An arginine stands out from a strand of methionine–tRNA ligase, the target here, and meets acidic side chains on the first helix of an 89-residue minibinder. The rest of the site consists of exposed backbone, a methionine-bearing turn and a lysine-rich loop.

Target sequence: MATYEDFAALDIRVALVKEVERIPKSKKLYRLKVDLGGEERTVVAGLAERYGERELLGKKVVVLANLEPRTIMGVRSEGMLLAVEDGAVLTPERDVRAGARVR

Starting binder: SIDINNMSKNEQEDTASNVIAKIVAGIAKGEADEKFILKLAKKVVKKYGPEMVKVIKEFFEKTKDDIEDDVAKEVKKALKKMDAYAKAQ

Structure prediction before any mutation:
Amino acid sequence: MATYEDFAALDIRVALVKEVERIPKSKKLYRLKVDLGGEERTVVAGLAERYGERELLGKKVVVLANLEPRTIMGVRSEGMLLAVEDGAVLTPERDVRAGARVR
Amino acid sequence: SIDINNMSKNEQEDTASNVIAKIVAGIAKGEADEKFILKLAKKVVKKYGPEMVKVIKEFFEKTKDDIEDDVAKEVKKALKKMDAYAKAQ
Repeated sequence: MATYEDFAALDIRVALVKEVERIPKSKKLYRLKVDLGGEERTVVAGLAERYGERELLGKKVVVLANLEPRTIMGVRSEGMLLAVEDGAVLTPERDVRAGARVR
Repeated sequence: SIDINNMSKNEQEDTASNVIAKIVAGIAKGEADEKFILKLAKKVVKKYGPEMVKVIKEFFEKTKDDIEDDVAKEVKKALKKMDAYAKAQ
């Protein structure tokens, strides 16, 4: 069972996608640059089967920002973009600022 | 050299990811010939020991679905050559 303290320890934010690049020789990976509200991060996400670059550019998405960084196909990923299991990204229904916390 | 048993699982996997990415880049450039792969194998074994090559192979099998199929086949061949080098050490 997860506790409220477990959830509260997660830094989950709305992020604005600033840059999108396919990772060469990958089946579906993008390198994304995202704005977390005064801080930019690189995040690797497997979205290319469902999303084109133009669809993602400027999109507000949801990022777990305090996940331990990992190297994915040689790219340092500094967070995790949240998507449902069929690959659809989470996005805020209303216009909110980049960096808004999910709580 | 670095004792692999003192590396965390995440550190081992990040190292494996970086080595695989170097092989992928070499394949993409048409530069991943036997000399290139042997040079990489020597660096990996010198820095981490021969057991690191087994870690890289295992990680590749878990993550190869991220890589284009024809490239993944070439990476597998490269890793077999690296493994042969490591076992001879």

At the outset, binder N10, E13, D14 and S17 lie along the target stretch from E68 to R76, which includes that arginine, R70. Binder V24, A28 and the segment from D66 to V71 mostly face the target loop carrying K25 and K27.

All structures and changes in binding here come from computation, and none is measured. Each candidate makes a substitution in the reference, the best binder design so far, and is compared with it.

## Candidate 1: N18->L

Does N18->L make a better binder, a worse one or an equivalent one? The prediction is an equivalent one. On helix 1, binder N18 only grazes target T71 and G74. Leucine settles against T71, but this extra packing appears to count for little. The starting design remains the reference.

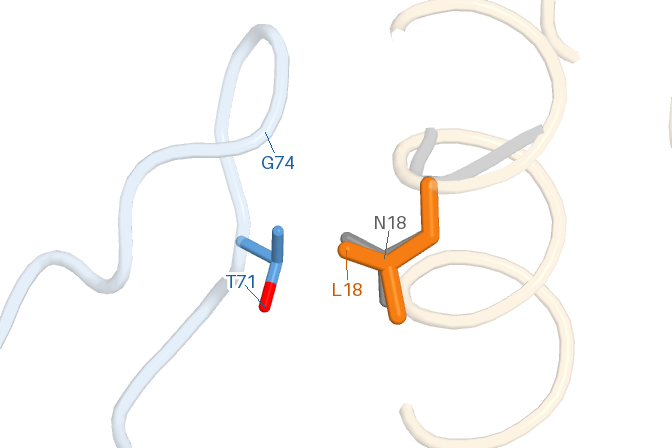
N18->L beside target T71 and G74, with the old side chain in gray, the new one in orange and target residues in blue. Each close-up shows one of several predicted models, with close polar atoms joined by dashes; some don't hold up in repeat predictions, and the text doesn't count them.

## Candidate 2: V24->I

Does binding rise after V24->I? No, predicted binding stays flat. Valine and isoleucine both rest against target K25 from helix 1, and either branched side chain plausibly suits the lysine's hydrocarbon stem. Elsewhere, binder N10 stops packing against target E68. Valine stays.

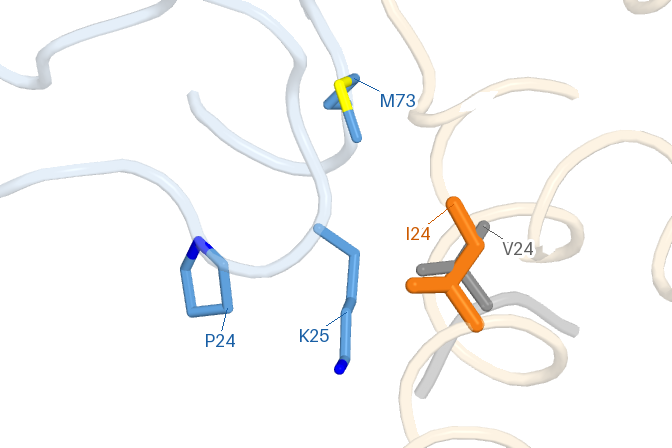
V24->I with target P24, K25 and M73.

## Candidate 3: A21->W

Does A21->W damage the interface? Yes, binding is expected to suffer severely. Binder A21, on helix 1, lightly brushes target M73 and G74, and with tryptophan the binder cannot be placed reliably. The space beside this turn is probably too tight for an indole ring, so alanine stays.

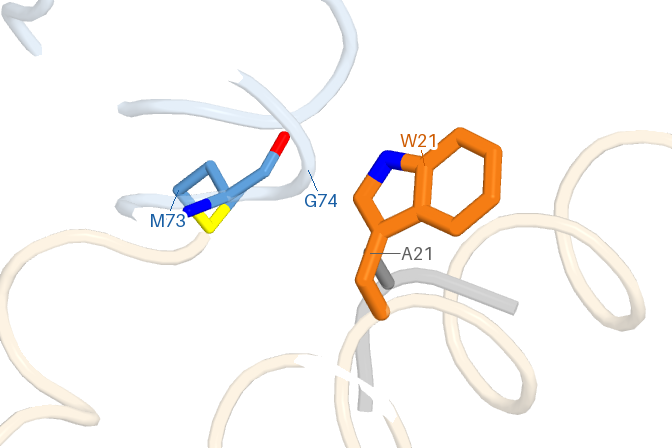
A21->W with target M73 and G74.

## Candidate 4: D66->Q

Is the binder better, worse or equivalent with D66->Q? It is predicted to be better. This helix 3 position keeps its backbone-to-backbone hydrogen bond with target K27 and loses its packing against target L29, so the contacts do not explain the gain. The design with Q66 becomes the reference.

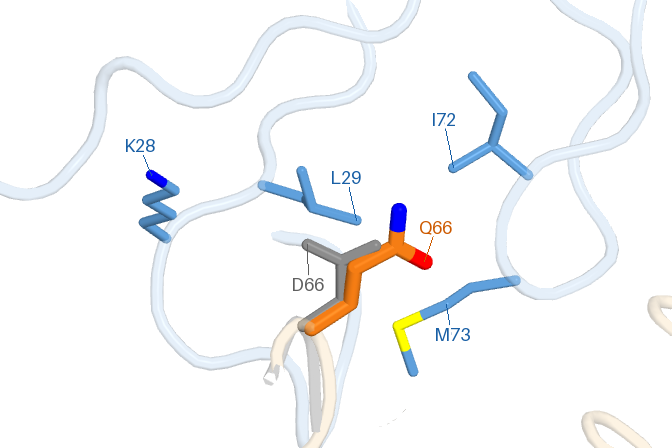
D66->Q with target K28, L29, I72 and M73.

## Candidate 5: E68->L

Does binding rise after E68->L in the binder? No, it is predicted to fall. Binder E68, in a loop, lies against target K25, and their backbones share a hydrogen bond. Leucine keeps both contacts and also reaches target S26 and K27. The added packing may fail to repay the loss of a negative charge near the lysines. Glutamate is retained.

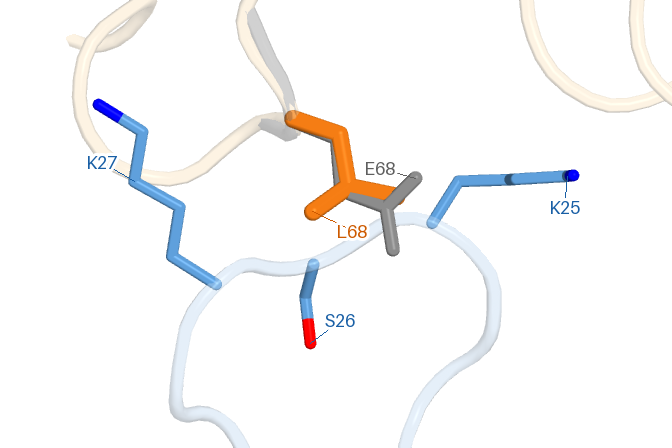
Binder E68->L with target K25, S26 and K27.

## Candidate 6: D14->E

Can you tell whether D14->E harms the interface? Yes, modelled binding suffers greatly. In the reference, binder D14 on helix 1 sits against target T71 and hydrogen-bonds to its backbone and side chain. Glutamate yields no dependable bound arrangement. Since the charge is unchanged, its extra length is the likely problem, and aspartate stays.

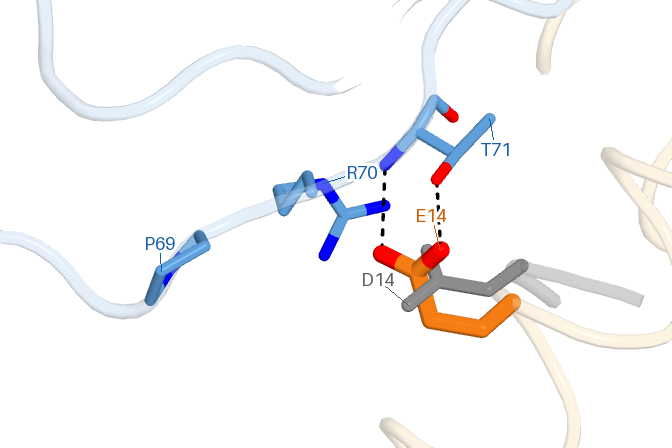
D14->E with target P69, R70 and T71.

## Candidate 7: N18->L

With binder Q66 in place, is N18->L better, worse or equivalent? Computed binding is equivalent. Leucine turns the asparagine's glancing contacts with target T71 and G74 into real packing, and binder D14 gains a salt bridge to target R70. These additions bring no clear benefit, and the reference is unchanged.

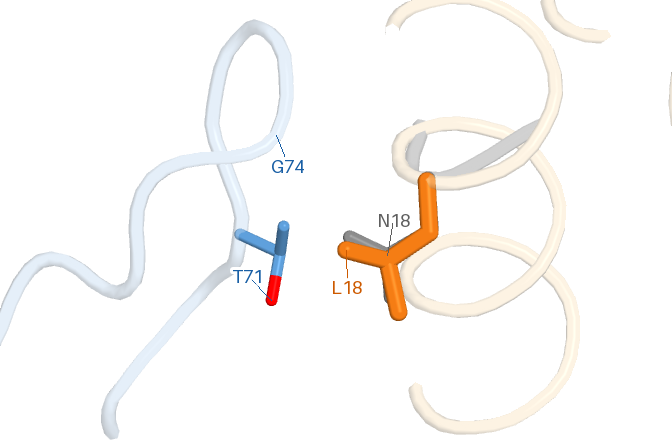
N18->L with target T71 and G74.

## Candidate 8: D69->S

Does binding increase with D69->S? No, it falls in the prediction. Binder D69, on helix 4, forms a salt bridge with target K27, whereas the short, neutral serine hardly reaches that lysine. Losing the charge pair probably accounts for the decline. Aspartate is kept.

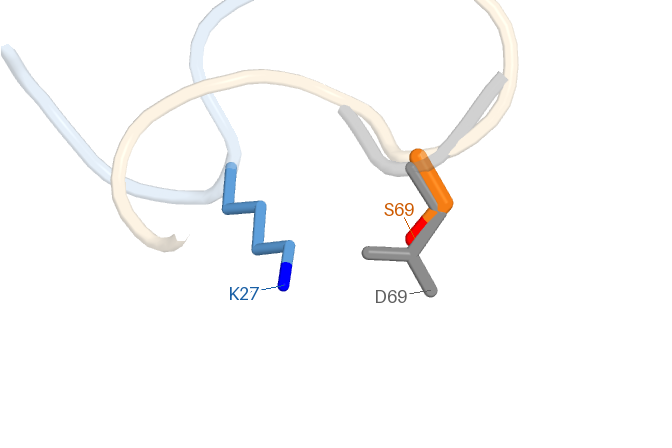
D69->S with target K27.

## Candidate 9: N18->S

Does N18->S damage the interface? Yes, binding is expected to suffer. Binder N18 skims target T71 and G74, while serine retains only a faint contact with T71. So small a difference does not clearly explain the loss. Asparagine stays.

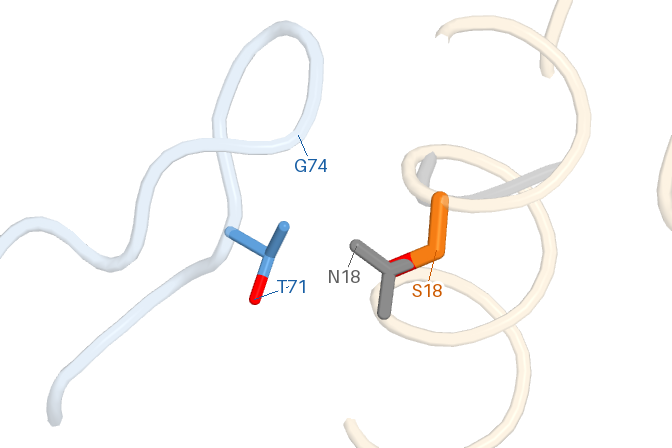
N18->S with target T71 and G74.

## Candidate 10: S17->D

Does S17->D give a better, worse or equivalent binder? The prediction is a far better one. Binder S17, on helix 1, leans on target T71 and hydrogen-bonds to the backbone of target T71, M73 and G74. Aspartate keeps the bonds to M73 and G74 and packs against both T71 and target I72. Nearby, binder D14 gains packing and a salt bridge with target R70 while giving up its bond to the T71 side chain.

Backbone NH groups in a turn can cradle a carboxylate, which may be why aspartate suits this spot. The new reference carries both D17 and Q66.

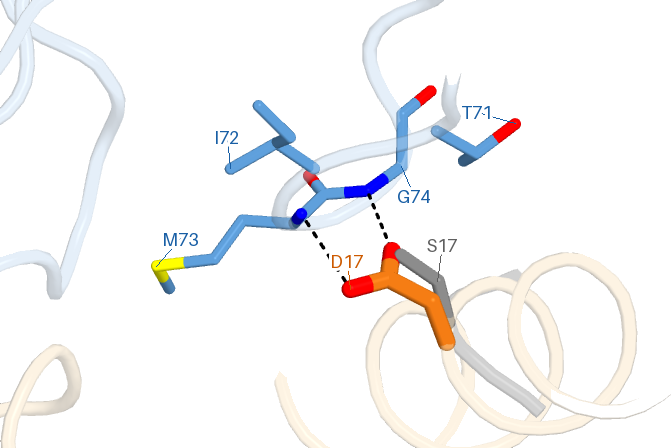
S17->D with target T71, I72, M73 and G74.

## Candidate 11: M82->F

Does binding rise after M82->F? No, computed binding stays level. Neither methionine nor phenylalanine at this helix 4 position makes lasting contact with the target, which probably explains the indifference. Methionine remains.

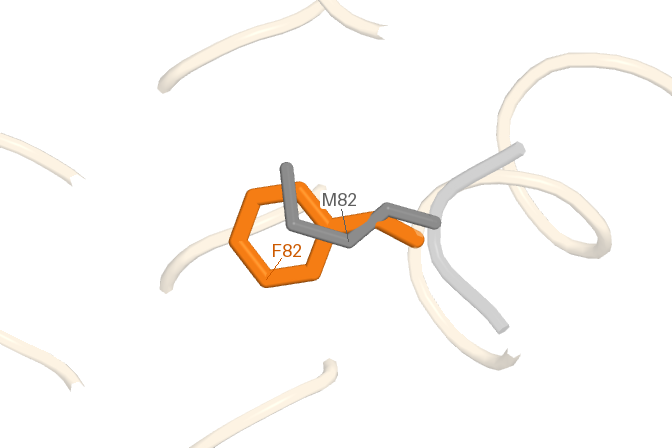
M82->F, with no target residue near enough to be drawn.

## Candidate 12: A28->S

Does A28->S harm the interface? No, binding is predicted to hold. Alanine and serine both touch target K25 from helix 1, suggesting that a small side chain fits with or without a hydroxyl. Binder D17 also picks up packing against target M73, to no evident advantage. The reference keeps alanine.

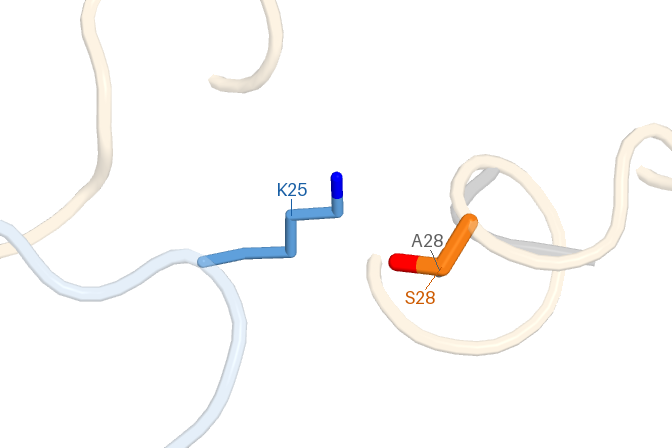
A28->S with target K25.

## Candidate 13: E68->F

Is the binder better, worse or equivalent with E68->F? It is predicted to be much worse. Like leucine, phenylalanine preserves the backbone bond to target K25 and spreads its packing from K25 to target S26 and K27. Binder Q66 also loses contact with target M73. Both hydrophobic replacements do poorly, suggesting that charge matters more than coverage beside this loop. Glutamate stays.

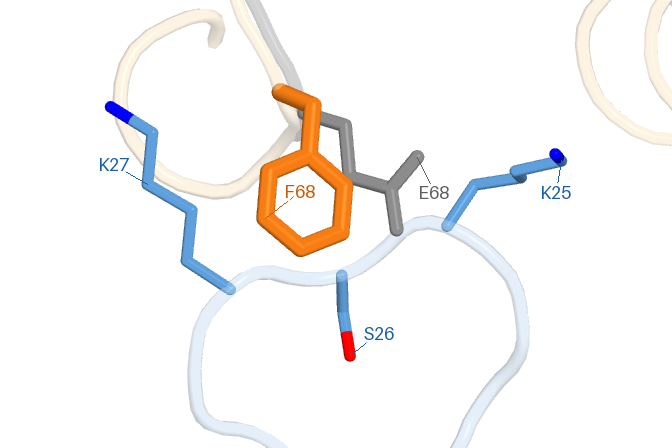
Binder E68->F with target K25, S26 and K27.

## Candidate 14: N18->H

Does binding increase with N18->H? No, modelled binding falls. Histidine presses against target T71, where asparagine only brushes T71 and G74. Binder D17 gains contact with target M73, but binder D14 loses its salt bridge to target R76. Since leucine is tolerated here, that disturbance is a likelier cause than bulk alone. Asparagine is retained.

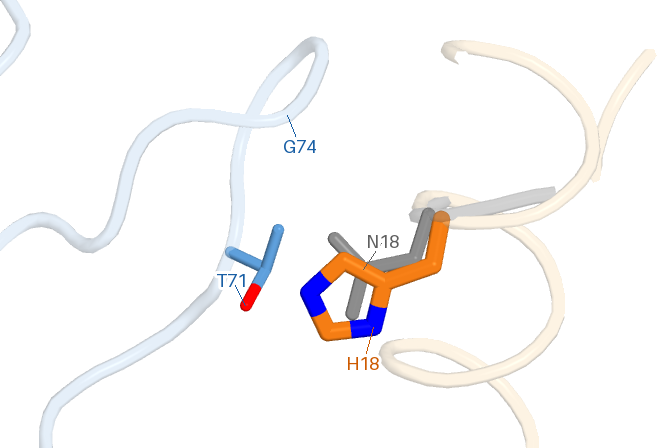
N18->H with target T71 and G74.

## Candidate 15: D17->N

Can you tell whether D17->N damages the interface? Yes, predicted binding suffers badly. Binder D17 nestles against target T71 and I72 and bonds to the backbone of target M73 and G74, but with asparagine no trustworthy complex emerges. The two side chains are nearly the same size, which points to the carboxylate. Neutral serine does bond here, so the amide may also fit poorly, offering a donor where an acceptor is needed. Aspartate stays.

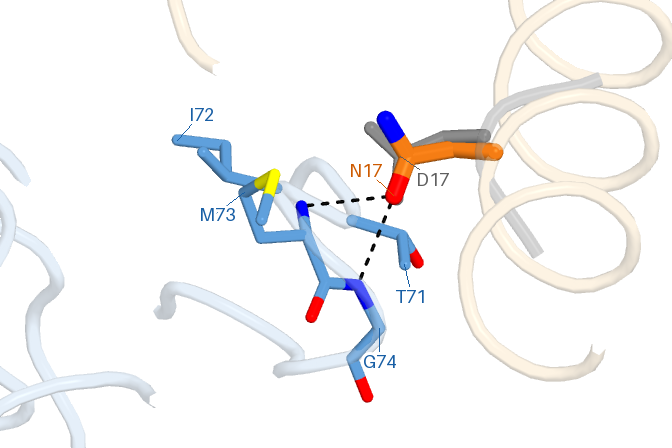
D17->N with target T71, I72, M73 and G74.

## Candidate 16: Q66->K

Does Q66->K make a better, worse or equivalent binder? The prediction is a far worse one. In the current reference, binder Q66 lies against target L29 and M73. Lysine loses both contacts and keeps only the backbone bond to target K27. Its positive charge, which neither aspartate nor glutamine carries, may be repelled by the target's lysines. Glutamine is kept.

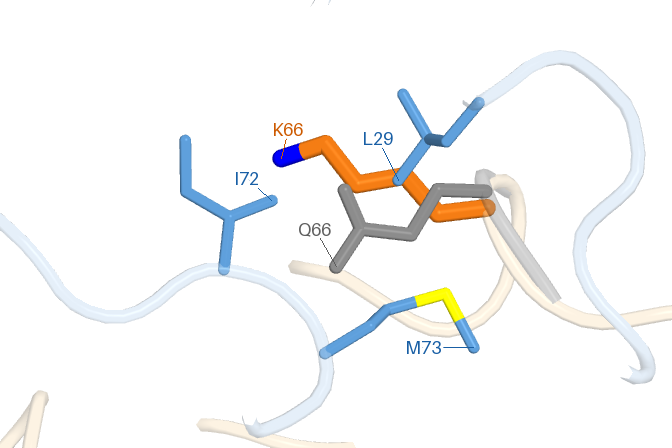
Q66->K with target L29, I72 and M73.

## Candidate 17: N10->Y

Does binding rise after N10->Y? No, it is predicted to fall steeply. Binder N10, on helix 1, both touches and hydrogen-bonds to target E68 and R70. Tyrosine keeps the packing without the bonds, and binder D14 loses its salt bridge to R70 and its packing against target R70 and T71. The large ring seems to disrupt a shared polar network. Asparagine stays.

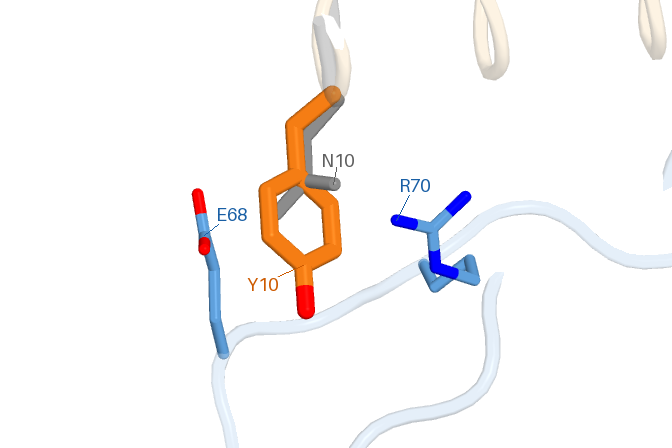
N10->Y with target E68 and R70.

## Candidate 18: D14->P

Does D14->P harm the interface? Yes, binding is expected to suffer heavily. Binder D14 now forms salt bridges with target R70 and R76, bonds to the backbone of target T71 and packs against R70 and T71. With proline, the binder's placement becomes uncertain. Proline cannot supply those polar contacts and may also distort helix 1. The reference stands.

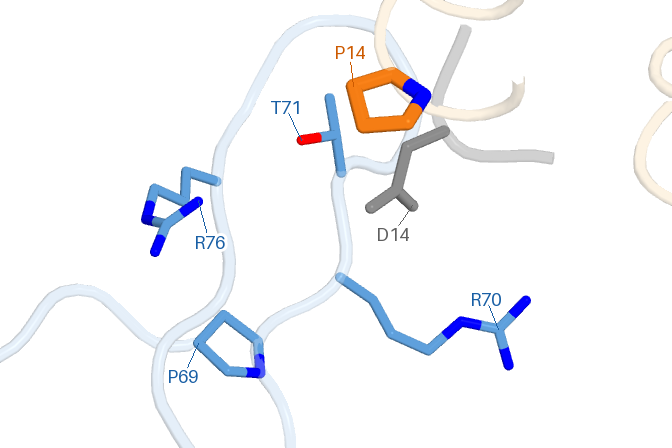
D14->P with target P69, R70, T71 and R76.

## Candidate 19: D14->E

With binder D17 in place, is D14->E better, worse or equivalent? It is computed to be far worse. Aspartate engages target R70, T71 and R76 together, while glutamate again gives no credible bound structure. The carboxylate apparently has to sit close to the helix to meet these partners. Aspartate remains.

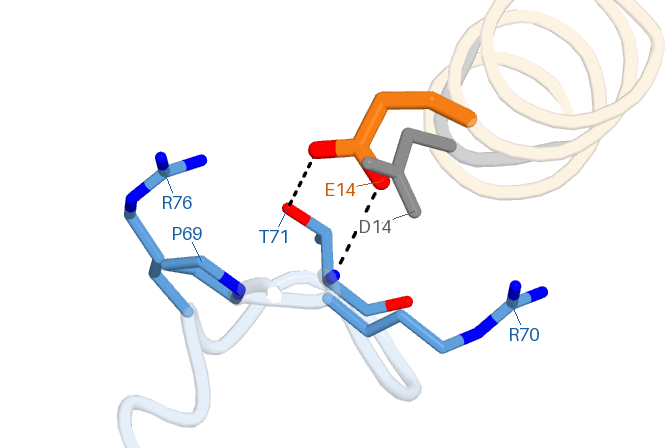
D14->E with target P69, R70, T71 and R76.

## The resulting design

The best design overall is candidate 10, carrying S17->D/D66->Q. It is predicted to bind far better than the starting design, and its interface is modelled with confidence.

Final binder: SIDINNMSKNEQEDTADNVIAKIVAGIAKGEADEKFILKLAKKVVKKYGPEMVKVIKEFFEKTKDQIEDDVAKEVKKALKKMDAYAKAQ

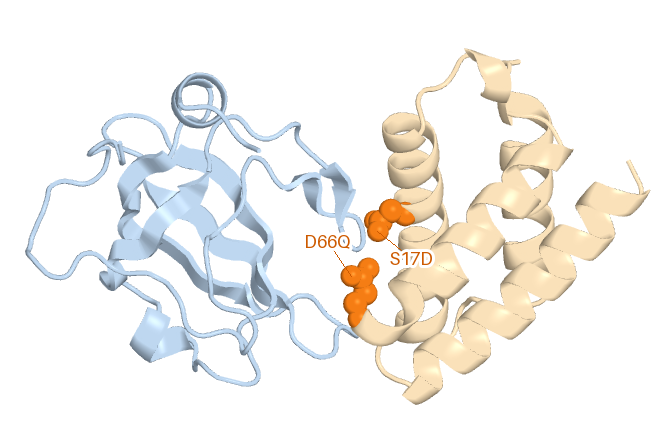
The whole final complex, with the target in pale blue, the binder in pale orange and side chains that differ from the start as orange spheres.

## What this target wants

The predictions favor short, precisely placed polar side chains on binder helix 1: aspartate at 14 for target R70, R76 and the T71 backbone, aspartate at 17 for the backbone of target M73 and G74, and asparagine at 10 for target E68 and R70. Binder E13 adds a salt bridge to R70, though no candidate tests it.

Near the target's lysine loop, they favor glutamine at binder position 66 and acidic residues at 68 and 69. Binder V24 and A28 rest on target K25 and tolerate isoleucine and serine, respectively. Binder I67 and V71, both untested, provide hydrophobic packing against target M73 and K25.

In the binder, the predictions argue against large aromatic rings at 10 and 21, glutamate or proline at 14, asparagine at 17, serine or histidine at 18, lysine at 66 and serine at 69. They also disfavor trading the charge at 68 for a hydrophobic side chain, even one that touches more of the target.